Our target is an acyl carrier protein from Alphaproteobacteria, a member of the family that holds growing acyl chains during fatty acid synthesis. The site is largely helical, with a hydrophobic stretch from Phe43 to Leu50, an acidic loop around Asp39 and Asp41 on one side, and a patch around Pro63 on the other.

Here is the target sequence: MNSALLNVILTAIRNALSEVTERPVAALSLDMKLDRDFDLDSFMFVQFLLSLEDKVENLRFDPLALGEADFNVIGNLATYISSQALAKAP

And here is our starting binder, an antibody Fv: VH: EVQLQESGTELVKPGASVKISCKASGYTFTGASMHWVKQRPEQGLEWIGYIKPSSGKIKYNEKFKVKATLTADQSSSTAYMQLNSLTSEDSAVYFCKREFGVNPGDDYWGQGTTLTVSS VL: DIELTQSPSSLSASLGGKVTITCKASQDIKGFVGWYQHKPGKGPRLLIHYALVLAPGIPSRFRGSGSGRDYSFSISNLEGGDIATYYCLQAVPTITFGGGTKLEIK

This is the structural model for those sequences.
């Protein structure tokens, strides 16, 4: 994943987190966890995912991926979003 | 073992206030949020709001913002919900519910508190 | 707020049978729907999340499906222990529940 794409993805993640937590969010690192570092519960996690789908064109979270991948870890989430952007390129 | 122990059944008069408690054990109280849910047989389940004991952050369902006040006491690991200006519409079973982490399978509920508002 | 219209409000079925419950949202909820079982004297229990993913420990005779605004939940091989009220739930912007479906087994 190139650094320009990663920066766009992390900016979307920051903005969605800020929206859901109702506070500013500093720069992210890939090893951060949504529950530990941002106090998300399962209710807020769904709100975060929906906010993220609104911020990233053509992003849709596949239910099976949500059940299998550990999207609590920001790096795993960024990888998934990147795979969706590449898969949808014409 | 996670346990949530709610206060006992309450019989109160219209216009009064009541404070329902939810005592938590078996986990770090400040590491999770506490949600409150209202259950009536004909109207089903309604979400009231949550409190995060770590920060004191609270979010209400707008319908309940005037009716309910959520608090938490870290020293006793107890969450509270005060209901004000009681009417017969407030007669219900009230549940506390612990939410921890982003995976919904970690889902623990109190036994419920039955509130009866009668004149 | 998003409204969830759950149908039917009550069901009666035989042991070993199959029932299907539907939940229609007032707008696209993108698969972010849960299904809960509620028995008297207990707190609700999560059965399915993300429309189709079984919660831990839930047997595969419980199934969910749907997309957009239209979601379904089914129970196959009905057992006496399935007597309960079932709710759909969504969480954006606030948590809302469907009206519930009371299941009786004869």
């Amino acid at each position: 994943m190139n650094s320009a794409l990663l920066n766009v993805i992390l900016t979307a993640i920051r903005n969605a987190l800020s929206e859901v937590t109702e506070r500013p969010v500093a720069a992210l690192s890939l090893d951060m966890k949504l529950d530990r570092d941002f106090d998300l519960d399962s209710f807020m996690f769904v709100q975060f995912l929906l906010s993220l789908e609104d911020k990233v064109e053509n992003l849709r979270f596949d239910p099976l991926a949500l059940g299998e991948a550990d999207f609590n870890v920001i790096g795993n989430l960024a990888t998934y979003i990147s795979s969706q952007a590449l898969a949808k390129a014409p | 073992e996670v346990q949530l122990q709610e206060s006992g059944t309450e019989l109160v008069k219209p216009g009064a206030s009541v404070k329902i408690s939810c005592k938590a054990s078996g986990y770090t109280f400040t590491g999770a949020s506490m949600h409150w849910v209202k259950q009536r047989p004909e109207q089903g389940l309604e979400w009231i709001g949550y409190i995060k004991p770590s920060s004191g952050k609270i979010k209400y369902n707008e319908k309940f913002k005037v009716k309910a006040t959520l608090t938490a006491d870290q020293s006793s690991s107890t969450a509270y919900m005060q209901l004000n200006s009681l009417t017969s519409e407030d007669s219900a079973v009230y549940f506390c519910k612990r939410e921890f982490g982003v995976n919904p399978g970690d889902d623990y509920w109190g036994q419920g508190t039955t509130l009866t508002v009668s004149s | 707020d998003i409204e969830l219209t759950q149908s039917p409000s009550s069901l009666s079925a035989s042991l070993g049978g199959k029932v299907t419950i539907t939940c229609k949202a007032s707008q696209d909820i993108k698969g972010f729907v849960g299904w809960y079982q509620h028995k008297p004297g207990k707190g609700p229990r999560l059965l399915i999340h993300y429309a189709l993913v079984l919660a831990p420990g839930i047997p595969s005779r419980f199934r969910g499906s749907g997309s957009g605004r239209d979601y379904s939940f089914s129970i196959s091989n009905l057992e006496g222990g399935d007597i309960a009220t079932y709710y759909c739930l969504q969480a954006v912007p606030t948590i809302t529940f469907g009206g519930g479906t009371k299941l009786e087994i004869k």

Numbering runs sequentially along each chain. Every structure and binding effect we discuss is a computed prediction; none is measured. We compare each variant with the best design so far, our baseline.

## Light-chain position 32

Should we put isoleucine in place of light-chain Phe32, recognition of the target is predicted to deteriorate sharply. The phenylalanine, in CDR-L1, rests against the target's Val46, Leu49, Leu50 and Leu66. With isoleucine, the complex cannot be modelled reliably. Presumably a shorter, branched side chain cannot cover this surface as a flat ring does.

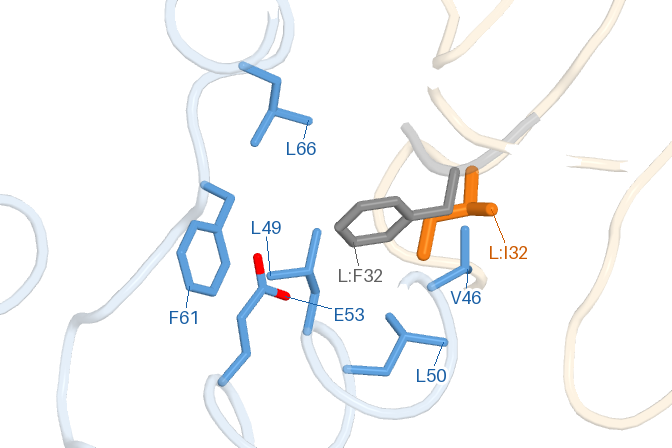
Isoleucine in place of light-chain Phe32 near the target's Val46, Leu49, Leu50 and Leu66, with the old side chain gray, the new one orange and target residues blue. Here and below, any dashes link polar atoms that lie close in one sampled model; the description keeps to bonds found in a majority of the models.

## Heavy-chain position 57

It would seem that glutamine in place of heavy-chain Lys57 leaves predicted affinity about where it was. This CDR-H2 residue trades a salt bridge with the target's Glu22 for a hydrogen bond to the backbone of Thr21. The two polar interactions may be worth about the same, and we keep lysine.

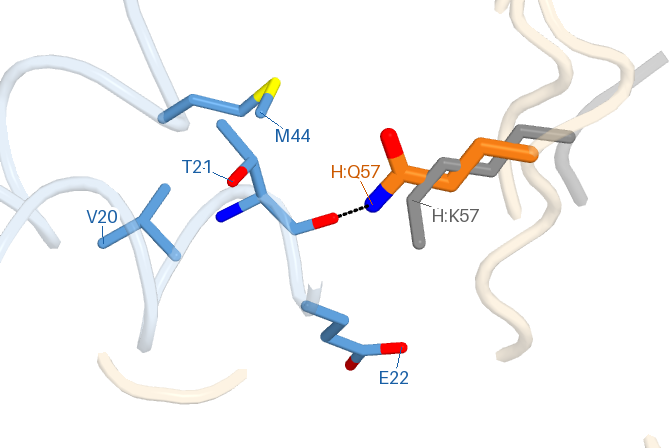
Glutamine in place of heavy-chain Lys57, beside the target's Thr21 and Glu22.

## Light-chain position 32 again

If we introduce tyrosine in place of light-chain Phe32, we see tighter predicted binding. The ring still lies against the target's Val46, Leu49 and Leu50, and although it gives up Leu66, it now touches Glu53 and hydrogen-bonds to it. The likely advantage is a hydroxyl that finds an acidic partner at the edge of a hydrophobic patch. This becomes our baseline.

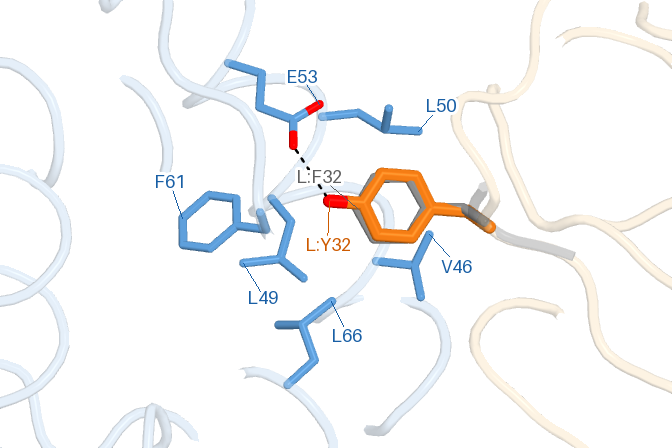
Tyrosine in place of light-chain Phe32, with the target's Val46, Leu49, Leu50 and Glu53.

## CDR-H2 and CDR-L2

Now take glutamate in place of heavy-chain Tyr50, valine in place of heavy-chain Lys52, tyrosine in place of heavy-chain Ser54 and alanine in place of light-chain Tyr50. Together they render the binder far less potent in the prediction, with no dependable bound structure.

In the baseline, heavy-chain Tyr50 and Ser54 only graze the target's Met44 and Asp39, respectively. But Lys52 touches both and hydrogen-bonds to the Asp39 backbone, while light-chain Tyr50 leans on Pro63 and Leu66. Removing those two side chains could be costly, though we cannot single out a cause.

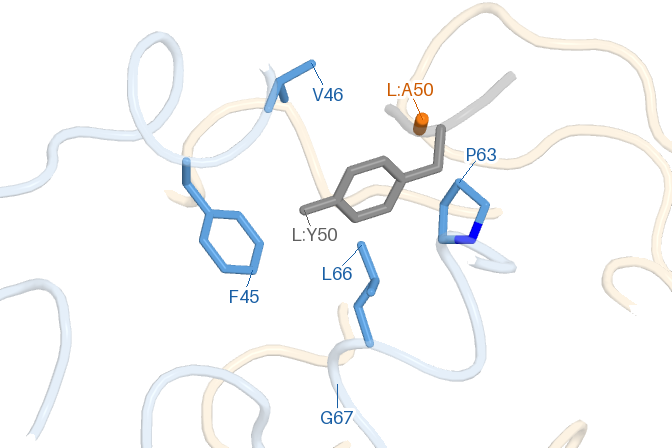
Alanine in place of light-chain Tyr50, near the target's Pro63 and Leu66.

## Heavy-chain position 102

There is reason to expect that threonine in place of heavy-chain Val102 makes binding neither stronger nor weaker. Similar in shape to valine, it preserves the CDR-H3 contacts with the target's Phe45 and Asn72, reaches Asp35 and hydrogen-bonds to Asn72. That bond perhaps only repays the cost of taking a hydroxyl out of water. Valine stays.

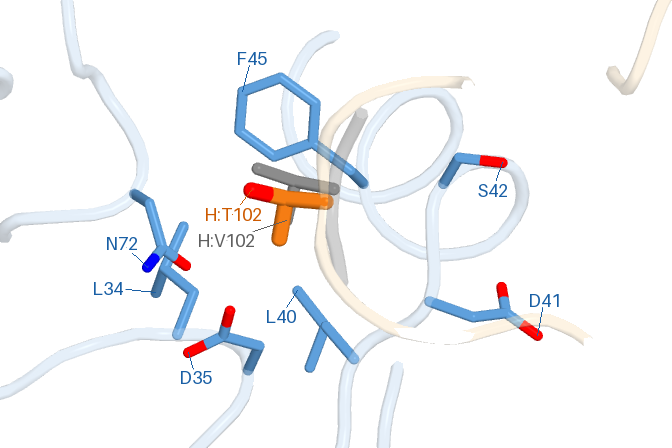
Threonine in place of heavy-chain Val102, among the target's Asp35, Phe45 and Asn72.

## Light-chain position 95

With tyrosine in place of light-chain Ile95, predicted binding surpasses that of the baseline. Both side chains, in CDR-L3, touch the target's Phe43, but the surroundings change. Heavy-chain Trp47 and Tyr50 gain contact with that ring, light-chain Leu89 loses it, and heavy-chain Glu99 swaps its contact for a hydrogen bond to the Phe43 backbone. I would infer that a more aromatic pocket suits the phenylalanine. We carry this tyrosine forward.

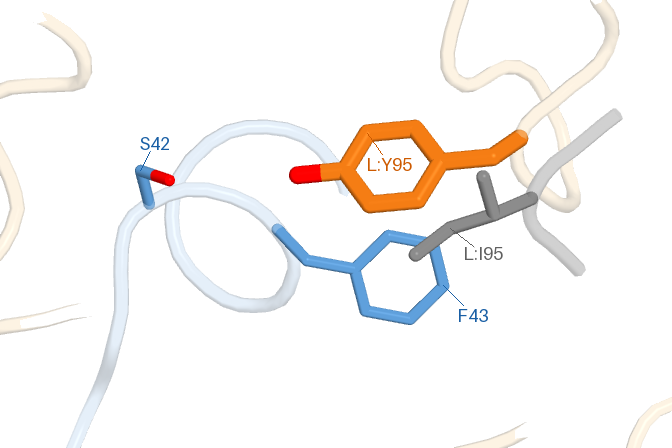
Tyrosine in place of light-chain Ile95, next to the target's Ser42 and Phe43.

## CDR-H2, CDR-H3 and CDR-L2

Should we combine glutamate in place of heavy-chain Ser54, leucine in place of both heavy-chain Val102 and Pro104, and arginine in place of light-chain Tyr50, predicted recognition deteriorates greatly.

The leucines find additional target contacts, and the arginine forms a salt bridge with Glu53. But the arginine also leaves Pro63 and Leu66 and approaches the like-charged Arg60, while the glutamate has no stable partner. The binder shifts, and heavy-chain Ser33 and His35 lose their hydrogen bonds to Asp41. The new contacts apparently cannot make up for the disturbed fit.

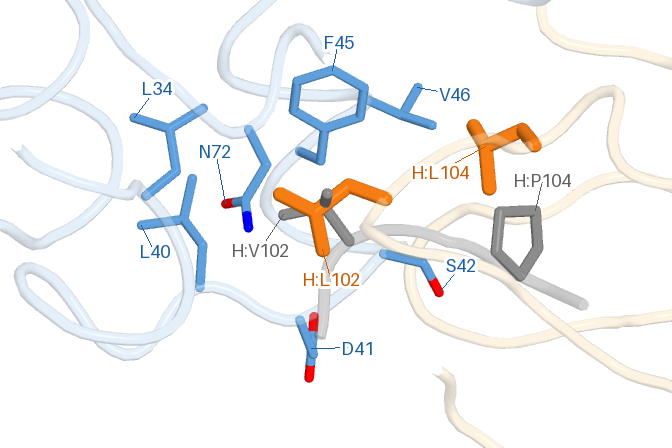
Leucine in place of heavy-chain Val102 and Pro104, with the target's Leu34, Ser42, Phe45, Val46 and Asn72.

## Heavy-chain position 50

It would seem that arginine in place of heavy-chain Tyr50 leaves predicted affinity lower. Arginine still touches the target's Phe43, as the tyrosine does, and heavy-chain Lys59 joins it. However, hydrogen bonds disappear between heavy-chain His35 and the target's Asp41, and between heavy-chain Asp107 and Ser42. A flexible, charged side chain may unsettle this polar network, so we keep tyrosine.

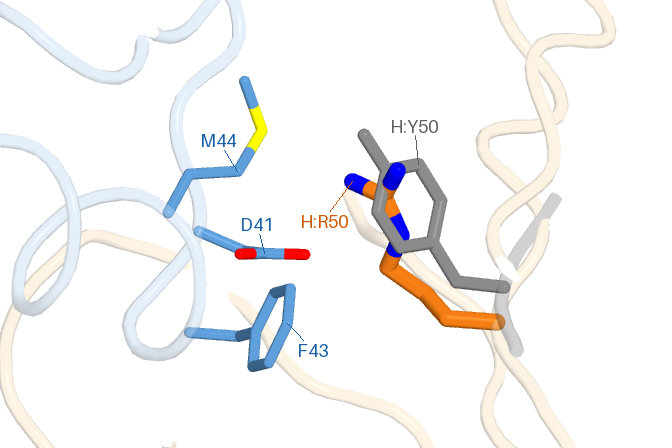
Arginine in place of heavy-chain Tyr50, near the target's Asp41, Phe43 and Met44.

## CDR-L1 and CDR-L2

If we introduce, all in the light chain, arginine in place of Tyr32, asparagine in place of Tyr50, and isoleucine in place of both Leu52 and Val53, we see much looser predicted binding. The original residues cover the target's Val46, Leu49, Leu50 and Glu53, along with Pro63, Leu64, Leu66 and Gly67. None of the replacements holds a lasting contact. The binder moves, and heavy-chain hydrogen bonds to Asp41 are lost too. Losing both aromatic rings is a plausible cause, but the mutations are not separated here.

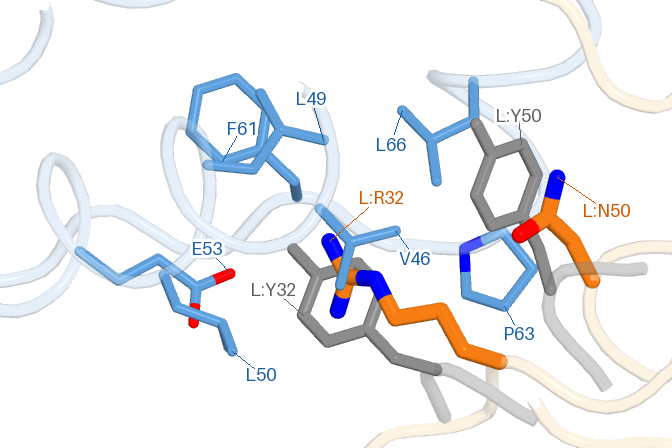
Arginine in place of light-chain Tyr32 and asparagine in place of light-chain Tyr50, with the target's Val46, Leu50, Glu53, Pro63 and Leu66.

## Light-chain position 31

Isoleucine in place of light-chain Gly31 renders the binder neither more nor less potent in the prediction. Glycine has no consistent target contact, whereas isoleucine reaches Pro63, as light-chain Val53 now does too. That extra hydrophobic contact appears insufficient by itself, and the baseline stands.

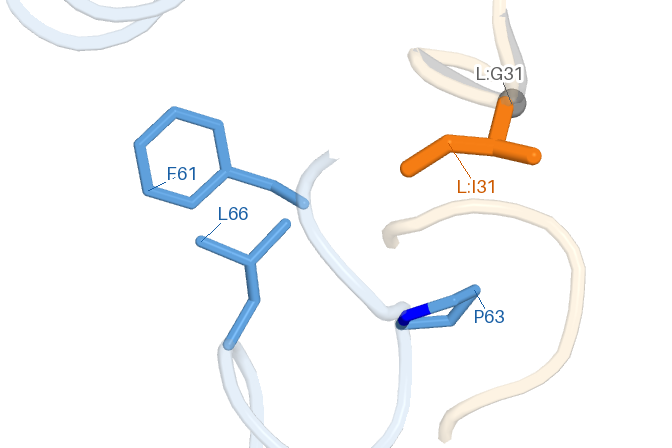
Isoleucine in place of light-chain Gly31, beside the target's Phe61, Pro63 and Leu66.

## Back to light-chain position 32

There is reason to expect that aspartate in place of light-chain Tyr32 makes binding far weaker. No trustworthy complex emerges. Aspartate probably fails in two ways: it cannot cover the target's Val46, Leu49 and Leu50, and it brings negative charge toward Glu53, the tyrosine's hydrogen-bond partner.

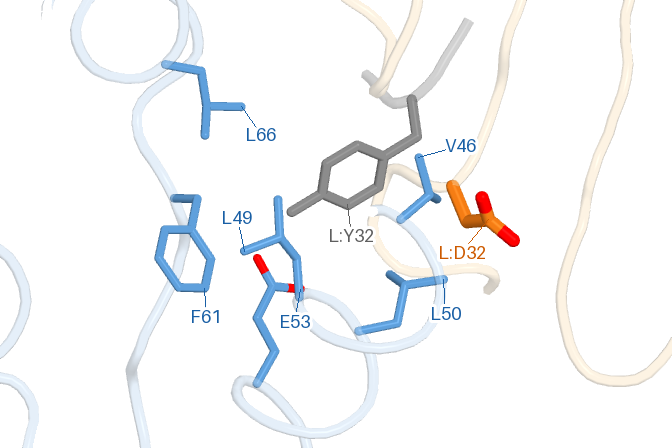
Aspartate in place of light-chain Tyr32, with the target's Val46, Leu49, Leu50 and Glu53.

## CDR-H3, CDR-L1 and CDR-L3

Next come serine in place of heavy-chain Glu99, isoleucine in place of heavy-chain Pro104, isoleucine in place of light-chain Gly31 and arginine in place of light-chain Pro93. Predicted binding by this variant surpasses that of the baseline.

Glu99 sits close to the target's Asp41, acid against acid. Serine removes that like-charge pairing and retains hydrogen bonds to Ser42, though not to the Phe43 backbone. Heavy-chain Ile104 touches Ser42 as proline does, and light-chain Ile31 meets Phe61 and Pro63. Light-chain Arg93 has no persistent contact, but neighbouring Val92 takes over the backbone hydrogen bond to the target's Gln47. Relief of repulsion is an attractive explanation, although no variant isolates it. All four mutations enter the baseline.

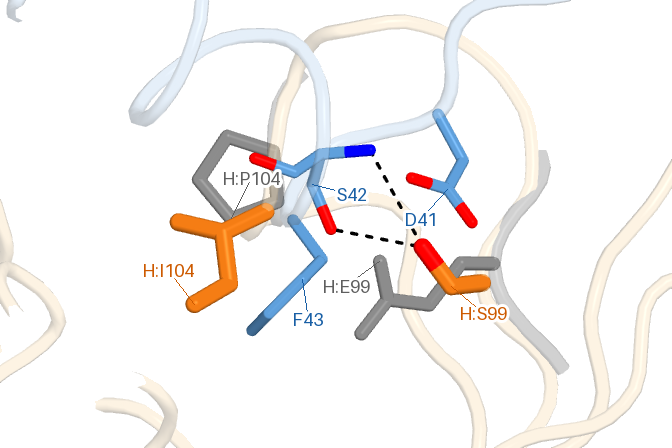
Serine in place of heavy-chain Glu99 and isoleucine in place of heavy-chain Pro104, by the target's Asp41, Ser42 and Phe43.

## Revisiting light-chain position 32

Should we put leucine in place of light-chain Tyr32, predicted recognition deteriorates severely, and again the binder cannot be placed with confidence. Leucine offers neither a ring for the target's Val46, Leu49 and Leu50 nor a hydroxyl for Glu53. Taken with the isoleucine result, this suggests that hydrophobicity alone is not enough here.

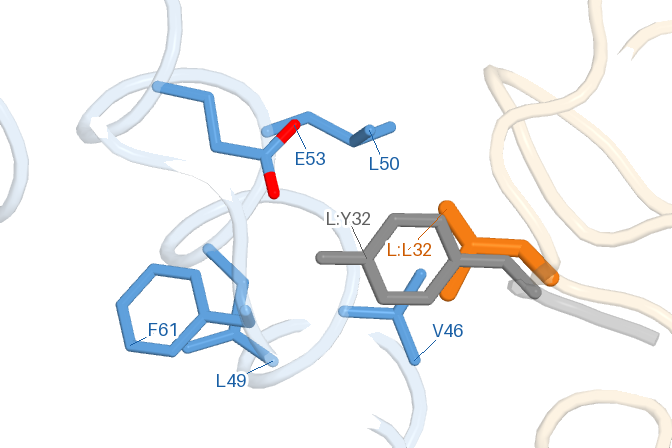
Leucine in place of light-chain Tyr32, near the target's Val46, Leu49, Leu50 and Glu53.

## Light-chain position 95 again

It would seem that glycine in place of light-chain Tyr95 leaves predicted affinity lower. Contact with the target's Phe43 vanishes both here and at heavy-chain Lys59. Heavy-chain Lys57 gains a hydrogen bond to the Thr21 backbone, but those from heavy-chain Ser54 to Asp39 and from light-chain Val92 to Gln47 are lost. We have probably removed a wall of the Phe43 pocket, so tyrosine stays.

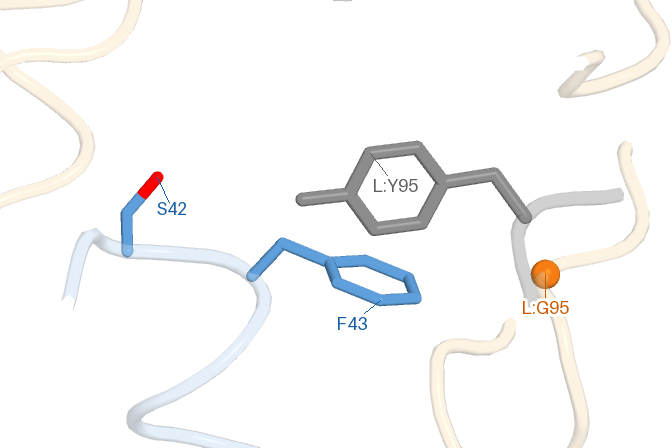
Glycine in place of light-chain Tyr95, next to the target's Ser42 and Phe43.

## Positions in both chains

If we introduce threonine in place of heavy-chain Ser99, isoleucine in place of heavy-chain Val102, serine in place of light-chain Ile31 and isoleucine in place of light-chain Tyr95, we see looser predicted binding.

Threonine hydrogen-bonds to the target's Asp41 instead of Ser42, Ile102 adds Leu40, and Ser31 only brushes Pro63. Ile95 still touches Phe43, but heavy-chain Trp47 and Lys59 no longer do. Contacts gained elsewhere, including a salt bridge from light-chain Asp28 to Arg60, do not appear to compensate. The result fits the earlier preference for tyrosine at light-chain position 95, though the other mutations may contribute. We keep the baseline.

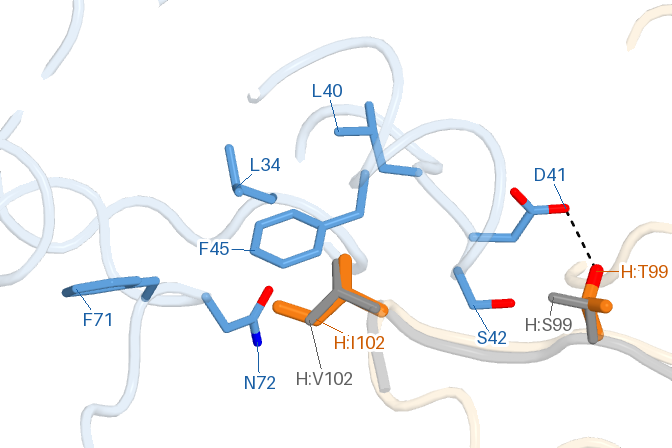
Isoleucine in place of heavy-chain Val102 and threonine in place of heavy-chain Ser99, with the target's Leu40, Asp41, Ser42, Phe45 and Asn72.

## The resulting design

Our best design carries heavy-chain Ser99 and Ile104 with light-chain Ile31, Tyr32, Arg93 and Tyr95. It is predicted to bind far better than the start, with a confidently modelled interface.

Here is its sequence: VH: EVQLQESGTELVKPGASVKISCKASGYTFTGASMHWVKQRPEQGLEWIGYIKPSSGKIKYNEKFKVKATLTADQSSSTAYMQLNSLTSEDSAVYFCKRSFGVNIGDDYWGQGTTLTVSS VL: DIELTQSPSSLSASLGGKVTITCKASQDIKIYVGWYQHKPGKGPRLLIHYALVLAPGIPSRFRGSGSGRDYSFSISNLEGGDIATYYCLQAVRTYTFGGGTKLEIK

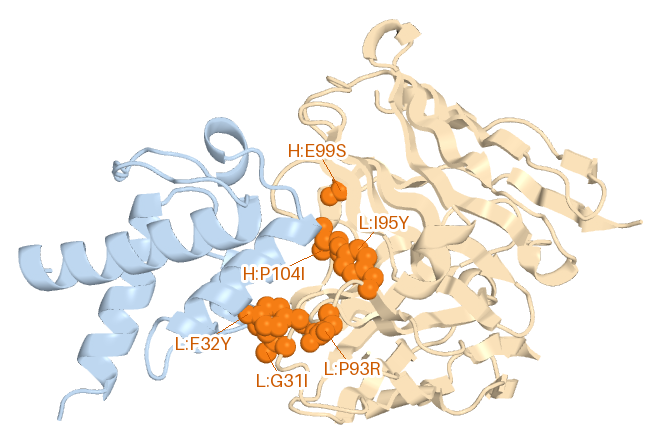
The whole final complex, with the target pale blue, the binder pale orange and side chains that differ from the start as orange spheres.

So what does this target want? Above all, the predictions favor an aromatic ring at light-chain position 32, preferably tyrosine, covering the target's Val46, Leu49 and Leu50 and hydrogen-bonding to Glu53. They also favor an aromatic pocket around its Phe43, built from light-chain Tyr95 with heavy-chain Trp47 and Tyr50.

Less directly, they favor a small, neutral hydrogen-bonding residue at heavy-chain position 99, by the target's Asp41 and Ser42, along with keeping heavy-chain Lys52 at Asp39 and light-chain Tyr50 over Pro63 and Leu66. Heavy-chain positions 57 and 102 tolerate the modest polar mutations we see here. What the predictions advise against is an aliphatic or acidic residue at light-chain position 32, shrinking light-chain Tyr95, arginine at heavy-chain position 50, and combinations that dislodge the heavy chain from Asp41.